# Reshaping a nanobody's interface with YejK

The target is the nucleoid-associated protein YejK from Negativicoccus succinicivorans, possibly a single domain of it. The site is mostly helical and extends into the C-terminal tail.

Target sequence: MEKMEMLRQLTEQIDMEKVQDLYRRFKAGEINQADYEAQVRSLVETVGAKVTGAPLTEEQTQEMTQMVITSGQQLGAALGNNETLNKLKDFLP

Starting nanobody: QVQLQESGGGLVQAGGSLRLSCAASGSITIILAMGWYRQAPGKLRELVAAIVGNIPPKYADSVKGRFTISRDNAKNTVYLQMNSLKAEDTAVYYCNALIVVGSGSEEYWGQGTQVTVSS

Predicted starting complex, target first:
């Protein structure tokens, strides 16, 4: 499975609200960086096995964890941006 | 760079159907929304249909019940199934996407595809 397809399927299956909450708590100092990354890694391991039908390799897990972290931070920043929210409202029912 | 490639436009008789496709490619991060706008000669461009995540799609009142928007996330592609076409549906149809860029977002537009409904 190609990396971008795996990331796309992971982000569809992973509870991205939980990833966002972990990031918010990390930013607030409620959890440290290691705890934040370990909890995202746990989500990636669980969902990755479901998506691919087999346990992810260590290399796959590390790469996908970092990509989910980056995606969650970018999504969080974009959704906190008023211009983005205004644009998005035009597409919502 | 992100590119939107549209297809499926053409000439069709009133009462007929067409299916538009729009594929997004390039340096795609996170697609927040995808949809379709249309513009007829002498008129303002209008939103036809849009999808945001798993939220039920948005439709213009003039197309509800006749048009269906759908997506294939594996292909970063959105479709517009247009049924029961009317002369009033004649327009250039544009694909549109709102994509995360940095800490914000950018809108991308396709080149447009002509839909012509003859009576």
């Amino acid at each position: 499975m190609e990396k971008m397809e795996m990331l796309r399927q992971l982000t569809e299956q992973i509870d991205m609200e939980k990833v966002q909450d972990l990031y918010r708590r990390f930013k607030a100092g409620e959890i440290n960086q290691a705890d934040y990354e370990a909890q995202v890694r746990s989500l990636v391991e669980t969902v990755g096995a479901k998506v691919t039908g087999a346990p992810l390799t260590e290399e796959q897990t590390q790469e996908m964890t970092q990509m989910v972290i980056t995606s969650g931070q970018q999504l969080g920043a974009a959704l906190g941006n008023n211009e983005t929210l205004n644009k998005l409202k035009d597409f919502l029912p | 760079q992100v590119q939107l490639q549209e297809s499926g436009g053409g000439l069709v008789q009133a009462g007929g159907s067409l299916r538009l496709s729009c594929a997004a490619s390039g340096s795609i991060t996170i697609i927040l929304a995808m949809g379709w706008y249309r513009q007829a000669p002498g008129k303002l461009r209008e939103l036809v249909a849009a999808i945001v995540g798993n939220i039920p799609p948005k439709y213009a009142d003039s197309v509800k019940g006749r048009f269906t928007i759908s997506r294939d996330n594996a292909k970063n592609t959105v479709y517009l199934q247009m049924n029961s076409l009317k002369a009033e549906d004649t327009a250039v149809y544009y694909c549109n996407a709102l994509i995360v860029v940095g800490s914000g977002s950018e809108e991308y537009w396709g080149q447009g595809t002509q839909v012509t409904v003859s009576s």

Numbering is sequential along each chain, not by antibody convention. Initially, the nanobody's Ala33, Ala50, Val52 and Asn96 surround target Phe91, while CDR3 reaches target Ala78, Thr84 and Lys87.

All structures and binding changes here are computed, not measured. Each design is compared with the reference, the best sequence so far, and its substitutions share one outcome, so individual explanations are inferences.

## Ile55Leu, Ser103Asn and Ser105Ile

Predicted affinity falls. In the reference, Ile55 rests on target Pro93, Ser103 shares a backbone hydrogen bond with target Ala78, and Ser105 bonds to target Thr84. Isoleucine lacks serine's hydroxyl, a possible cost, but the new pose is too uncertain to confirm it.

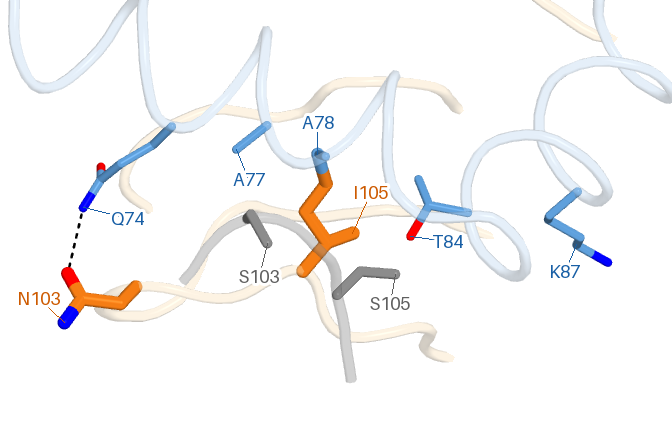
Ser105Ile and Ser103Asn near target Ala78, Thr84 and Lys87, with old side chains gray, new ones orange and target residues blue. Here and below, any dashes link polar atoms that lie close in one sampled model; the description keeps to bonds found in a majority of the models.

## Ala50Ile, Val52Tyr and Lys58Met

This design lowers predicted affinity and has no dependable pose. All three original residues contact target Phe91. Larger side chains at 50 and 52 may crowd that ring, and methionine cannot reproduce lysine's hydrogen bonds to the target backbone at Asp90 and Leu92.

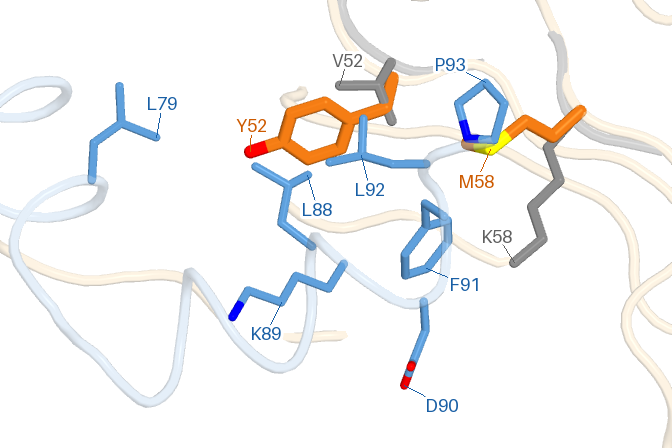
Val52Tyr and Lys58Met overlaid on the reference pose, near target Asp90, Phe91 and Leu92.

## Ser103Val, Gly104Leu and Glu107Trp

Predicted affinity drops. Ser103 originally holds target Ala78 through its backbone, while Gly104 and Glu107 only graze the target. Those contacts offer no clear explanation, and the new ones are unresolved.

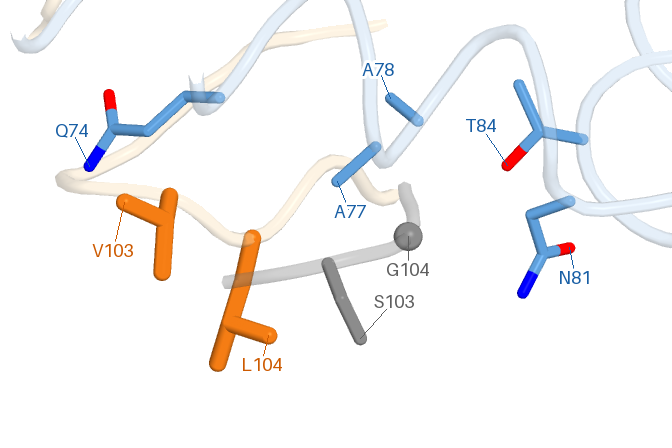
Ser103Val and Gly104Leu overlaid on the reference pose, near target Ala78, Asn81 and Thr84.

## Leu32Tyr, Gly102Ile and Gly104Arg

The result is a fall in predicted affinity, with uncertain placement. Leu32 sits close to target Leu75 and Leu88, a nonpolar patch that may suit tyrosine poorly. Replacing both glycines could also restrict how CDR3 turns.

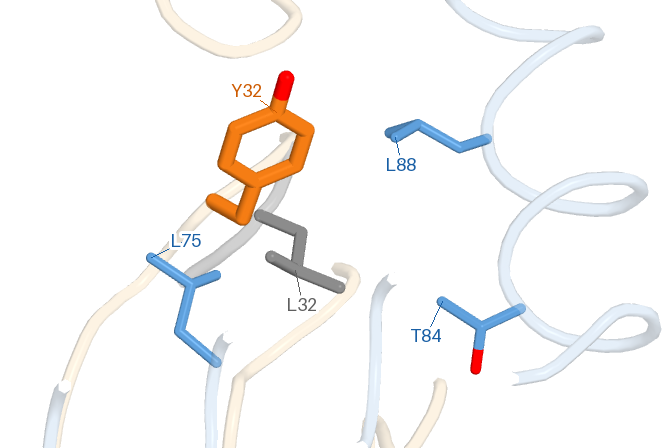
Leu32Tyr overlaid on the reference pose, near target Leu75, Thr84 and Leu88.

## Thr29Ser, Leu32Ile and Ser103Ala

Predicted affinity declines. Thr29 and Leu32 make only light contact, and alanine could in principle keep the backbone bond to target Ala78. Without a reliable pose, the cost of these conservative substitutions is unexplained.

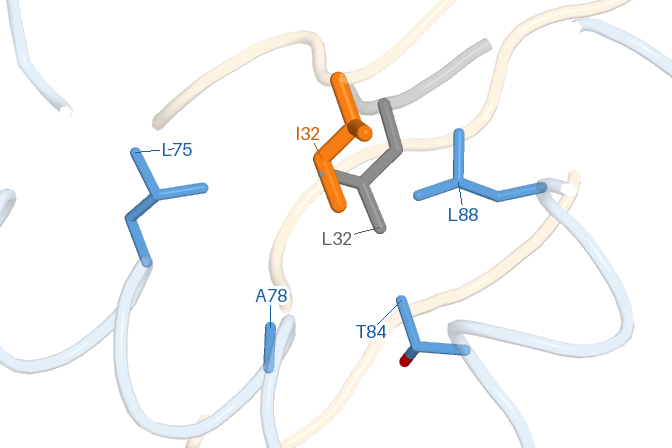
Leu32Ile near target Leu75, Thr84 and Leu88.

## Ile30Leu, Leu98Phe and Gly104Phe

Together these reduce predicted affinity. In the reference, Ile30 lies against target Ser71 and Leu75, and Leu98 against target Lys87 and Leu88. Their replacements remain hydrophobic, suggesting a problem of shape, though the new arrangement is unclear.

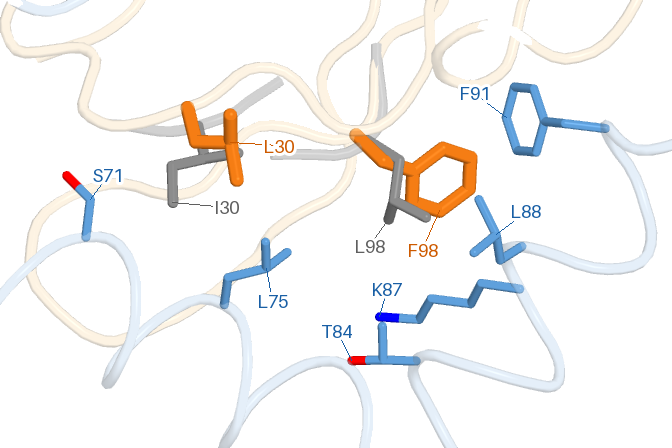
Leu98Phe and Ile30Leu overlaid on the reference pose, near target Ser71, Leu75, Lys87 and Leu88.

## Gly53Tyr, Asn96Ser and Glu107Ser

Predicted affinity rises sharply, and this design replaces the starting nanobody as the reference. Where Gly53 has no consistent contact, tyrosine lies against target Glu17, Leu75 and Leu79 and hydrogen-bonds to target Gln20. A ring with a polar tip suits this mixed surface and plausibly contributes, although it is not tested alone.

Ser96 keeps contact with target Phe91, and Ser107 stays peripheral. Elsewhere, framework Tyr37 gains a bond to the backbone of target Asp90, and framework Leu47 meets target Phe91 and Leu92. Binder Val52 loses its packing with target Leu88 and Leu92, as does binder Ile55 with target Pro93.

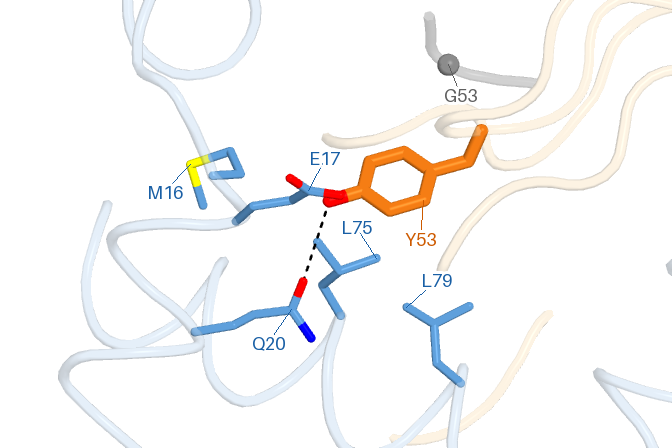
Gly53Tyr near target Glu17, Gln20, Leu75 and Leu79, with the old binder overlaid on the new pose.

## Leu32Arg, Ala33Ser and Ser96Thr

Predicted affinity falls steeply, leaving no trustworthy pose. Ala33 and Ser96 both touch target Phe91 in the reference, so added polarity or branching may disturb its fit. Arginine at 32 would also bring charge toward the target's leucines.

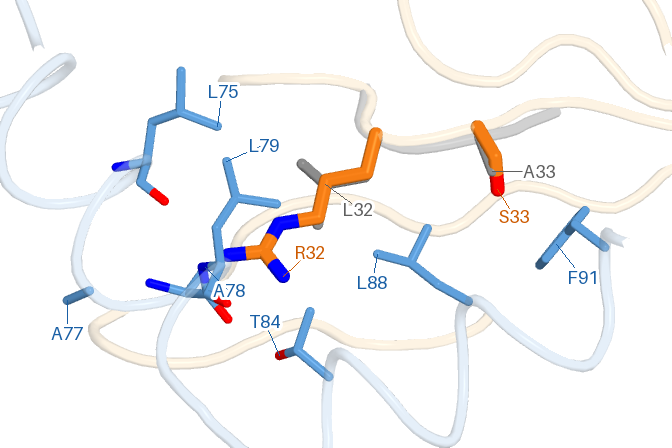
Leu32Arg and Ala33Ser overlaid on the reference pose, near target Leu75, Leu79, Leu88 and Phe91.

## Met34Ile, Gly104Val and Ser105Gly

These substitutions raise predicted affinity and are carried forward. Ile34 and Val104, like their predecessors, only brush the target. Gly105 gives up serine's side-chain contacts with target Thr84, but its backbone now bonds to that residue as well as target Lys87. Glycine's flexibility may help the loop settle.

Binder Val52 also regains target Leu88 and Leu92. Less favorably, target Arg8 loses its bond to binder Ala74 and lies near the like charge of binder Arg71.

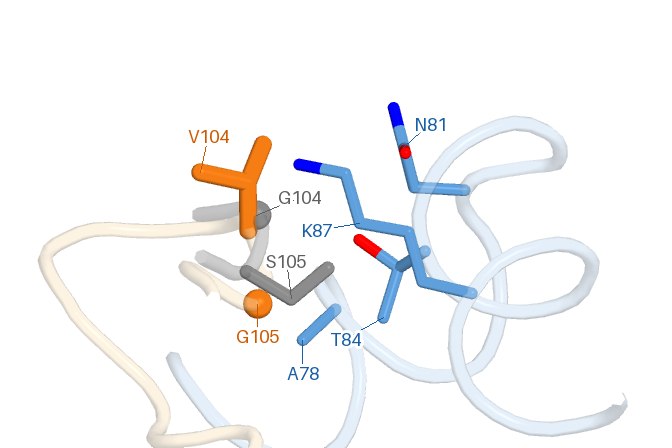
Ser105Gly and Gly104Val near target Ala78, Asn81, Thr84 and Lys87.

## Leu32Asn, Val52Ala and Ile55Met

A large fall in predicted affinity follows, and the pose is uncertain. Val52 spans target Leu88, Phe91 and Leu92 in the reference, and alanine probably covers less of them. Asn32 would put a polar amide beside target leucines, while position 55 has little contact to lose.

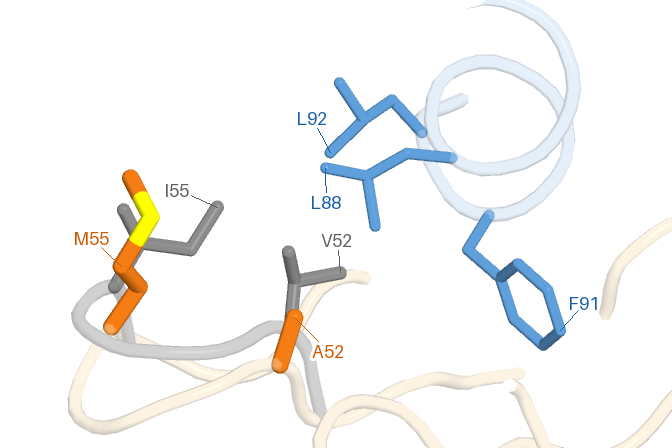
Val52Ala and Ile55Met overlaid on the reference pose, near target Leu88, Phe91 and Leu92.

## Gly35Met, Leu98Arg and Gly105Leu

Predicted affinity drops sharply. Leu98 nestles against target Lys87, Leu88 and Phe91, where arginine could bury a positive charge beside another. Bulk at 35 may crowd target Phe91, and leucine at 105 may distort the backbone bonds. The new contacts cannot be established.

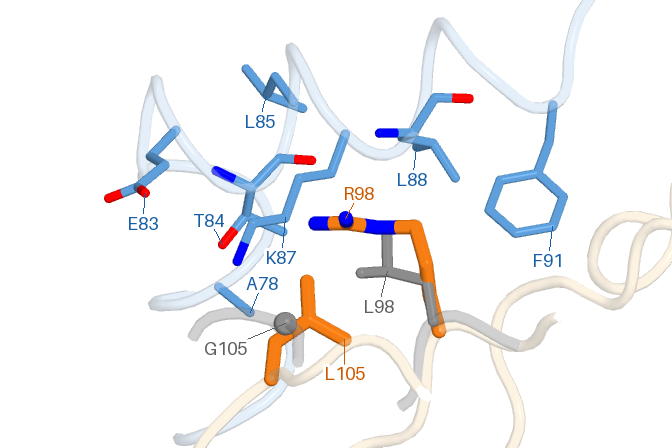
Leu98Arg and Gly105Leu overlaid on the reference pose, near target Thr84, Lys87, Leu88 and Phe91.

## Leu32Trp, Tyr53Val and Asn54His

This design loses much predicted affinity and cannot be placed reliably. In the reference, Tyr53 contacts target Leu75 and Asn54 hydrogen-bonds to target Glu17. Valine may lack the reach, histidine may misalign the bond, and tryptophan may overfill position 32.

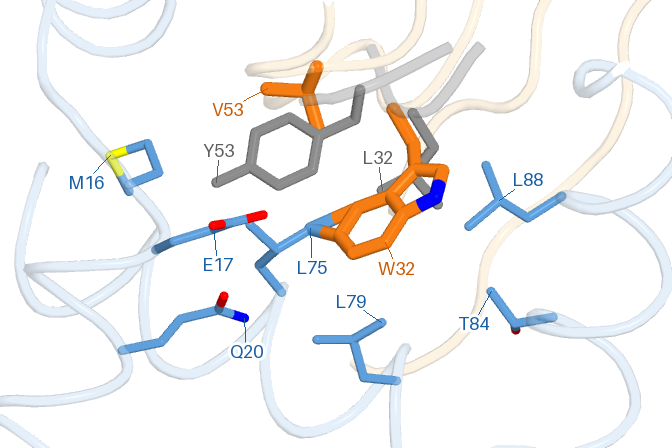
Leu32Trp and Tyr53Val near target Glu17, Leu75, Leu79 and Leu88.

## Gly35Tyr, Ala50Ile and Tyr53Phe

Predicted affinity ends far below the reference, with no settled pose. Gly35 and Ala50 border target Phe91, so enlarging both could take away its space. Phenylalanine keeps the ring at 53, and the effect of losing the hydroxyl cannot be separated out.

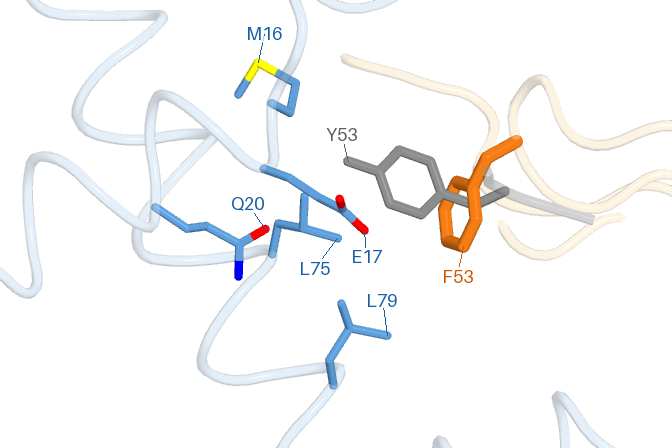
Tyr53Phe overlaid on the reference pose, near target Glu17, Gln20, Leu75 and Leu79.

## Tyr59Met, Val100His and Ser103Trp

Here predicted affinity falls heavily. Val100 fits against target Gln74, Leu75 and Ala78, which may not accommodate the larger, more polar histidine. Tryptophan adds bulk near target Ala78, whereas Tyr59 only skims target Pro93. The new geometry is doubtful.

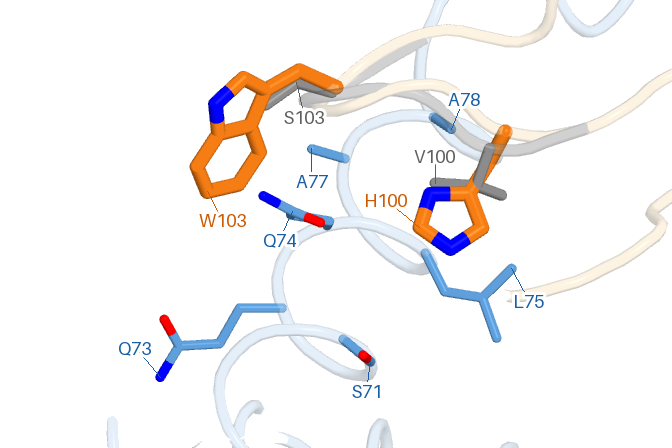
Ser103Trp and Val100His near target Gln74, Leu75 and Ala78.

## Thr29Asn, Leu32Ser and Val100His

The loss in predicted affinity is large, and the pose is unresolved. Thr29 bonds to target Thr11 through its backbone, which asparagine could also do. Histidine at 100 and the loss of Leu32's nonpolar surface are likelier causes.

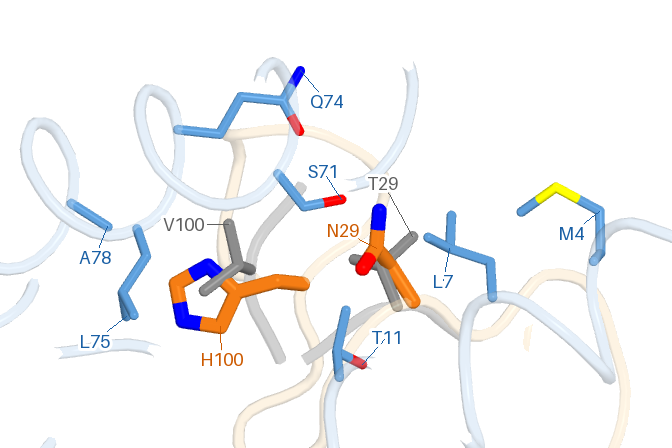
Val100His and Thr29Asn overlaid on the reference pose, near target Thr11, Gln74, Leu75 and Ala78.

## Ile28Phe, Tyr59Ala and Ser103Pro

Predicted affinity rises, making this design the reference. Phe28 retains isoleucine's packing against target Arg8, a good partner for an aromatic ring, and adds a backbone hydrogen bond to it. Binder Gly26 also bonds to that arginine, and binder Thr29 meets target Leu7. Target Arg8 loses its contacts with binder Asn73 and Asn76, but also its unfavorable closeness to binder Arg71.

Pro103 preserves the backbone bond to target Ala78 and may stiffen the turn. Ala59 remains marginal beside target Pro93.

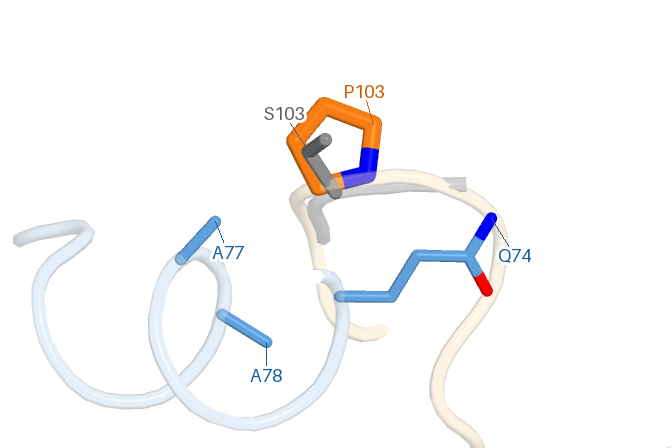
Ser103Pro near target Gln74, Ala77 and Ala78.

## What this target wants from a binder

The best design carries Ile28Phe, Met34Ile, Gly53Tyr, Tyr59Ala, Asn96Ser, Ser103Pro, Gly104Val, Ser105Gly and Glu107Ser. Its predicted affinity is far above the start, and its interface is confidently modelled.

Final nanobody: QVQLQESGGGLVQAGGSLRLSCAASGSFTIILAIGWYRQAPGKLRELVAAIVYNIPPKAADSVKGRFTISRDNAKNTVYLQMNSLKAEDTAVYYCSALIVVGPVGESYWGQGTQVTVSS

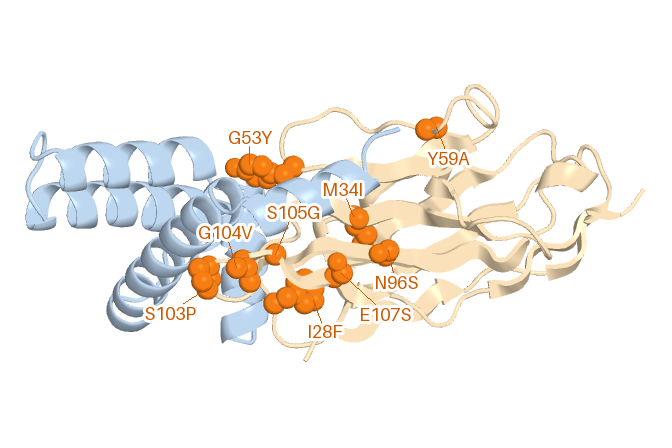
The whole final complex, with the target pale blue, the binder pale orange and substituted side chains as orange spheres.

The predictions favor a pocket around target Phe91, built from small binder residues at 33, 35, 50 and 96, aliphatic Leu47, Val52 and Leu98, and aromatic Tyr37. Around target Leu75 and Leu79, they favor hydrophobic cover from binder Ile30, Leu32, Tyr53 and Val100.

At the rim, they favor binder Phe28 against target Arg8, a hydrogen bond from binder Asn54 to target Glu17, and a salt bridge from binder Arg71 to target Glu12. In CDR3, Pro103 and Gly105 bond through their backbones, so loop shape probably matters most there.

The predictions argue against crowding the pocket, replacing binder Leu32, or putting charged or bulky side chains at binder positions 98 and 100. Each of these cautions rests on substitutions made in combination.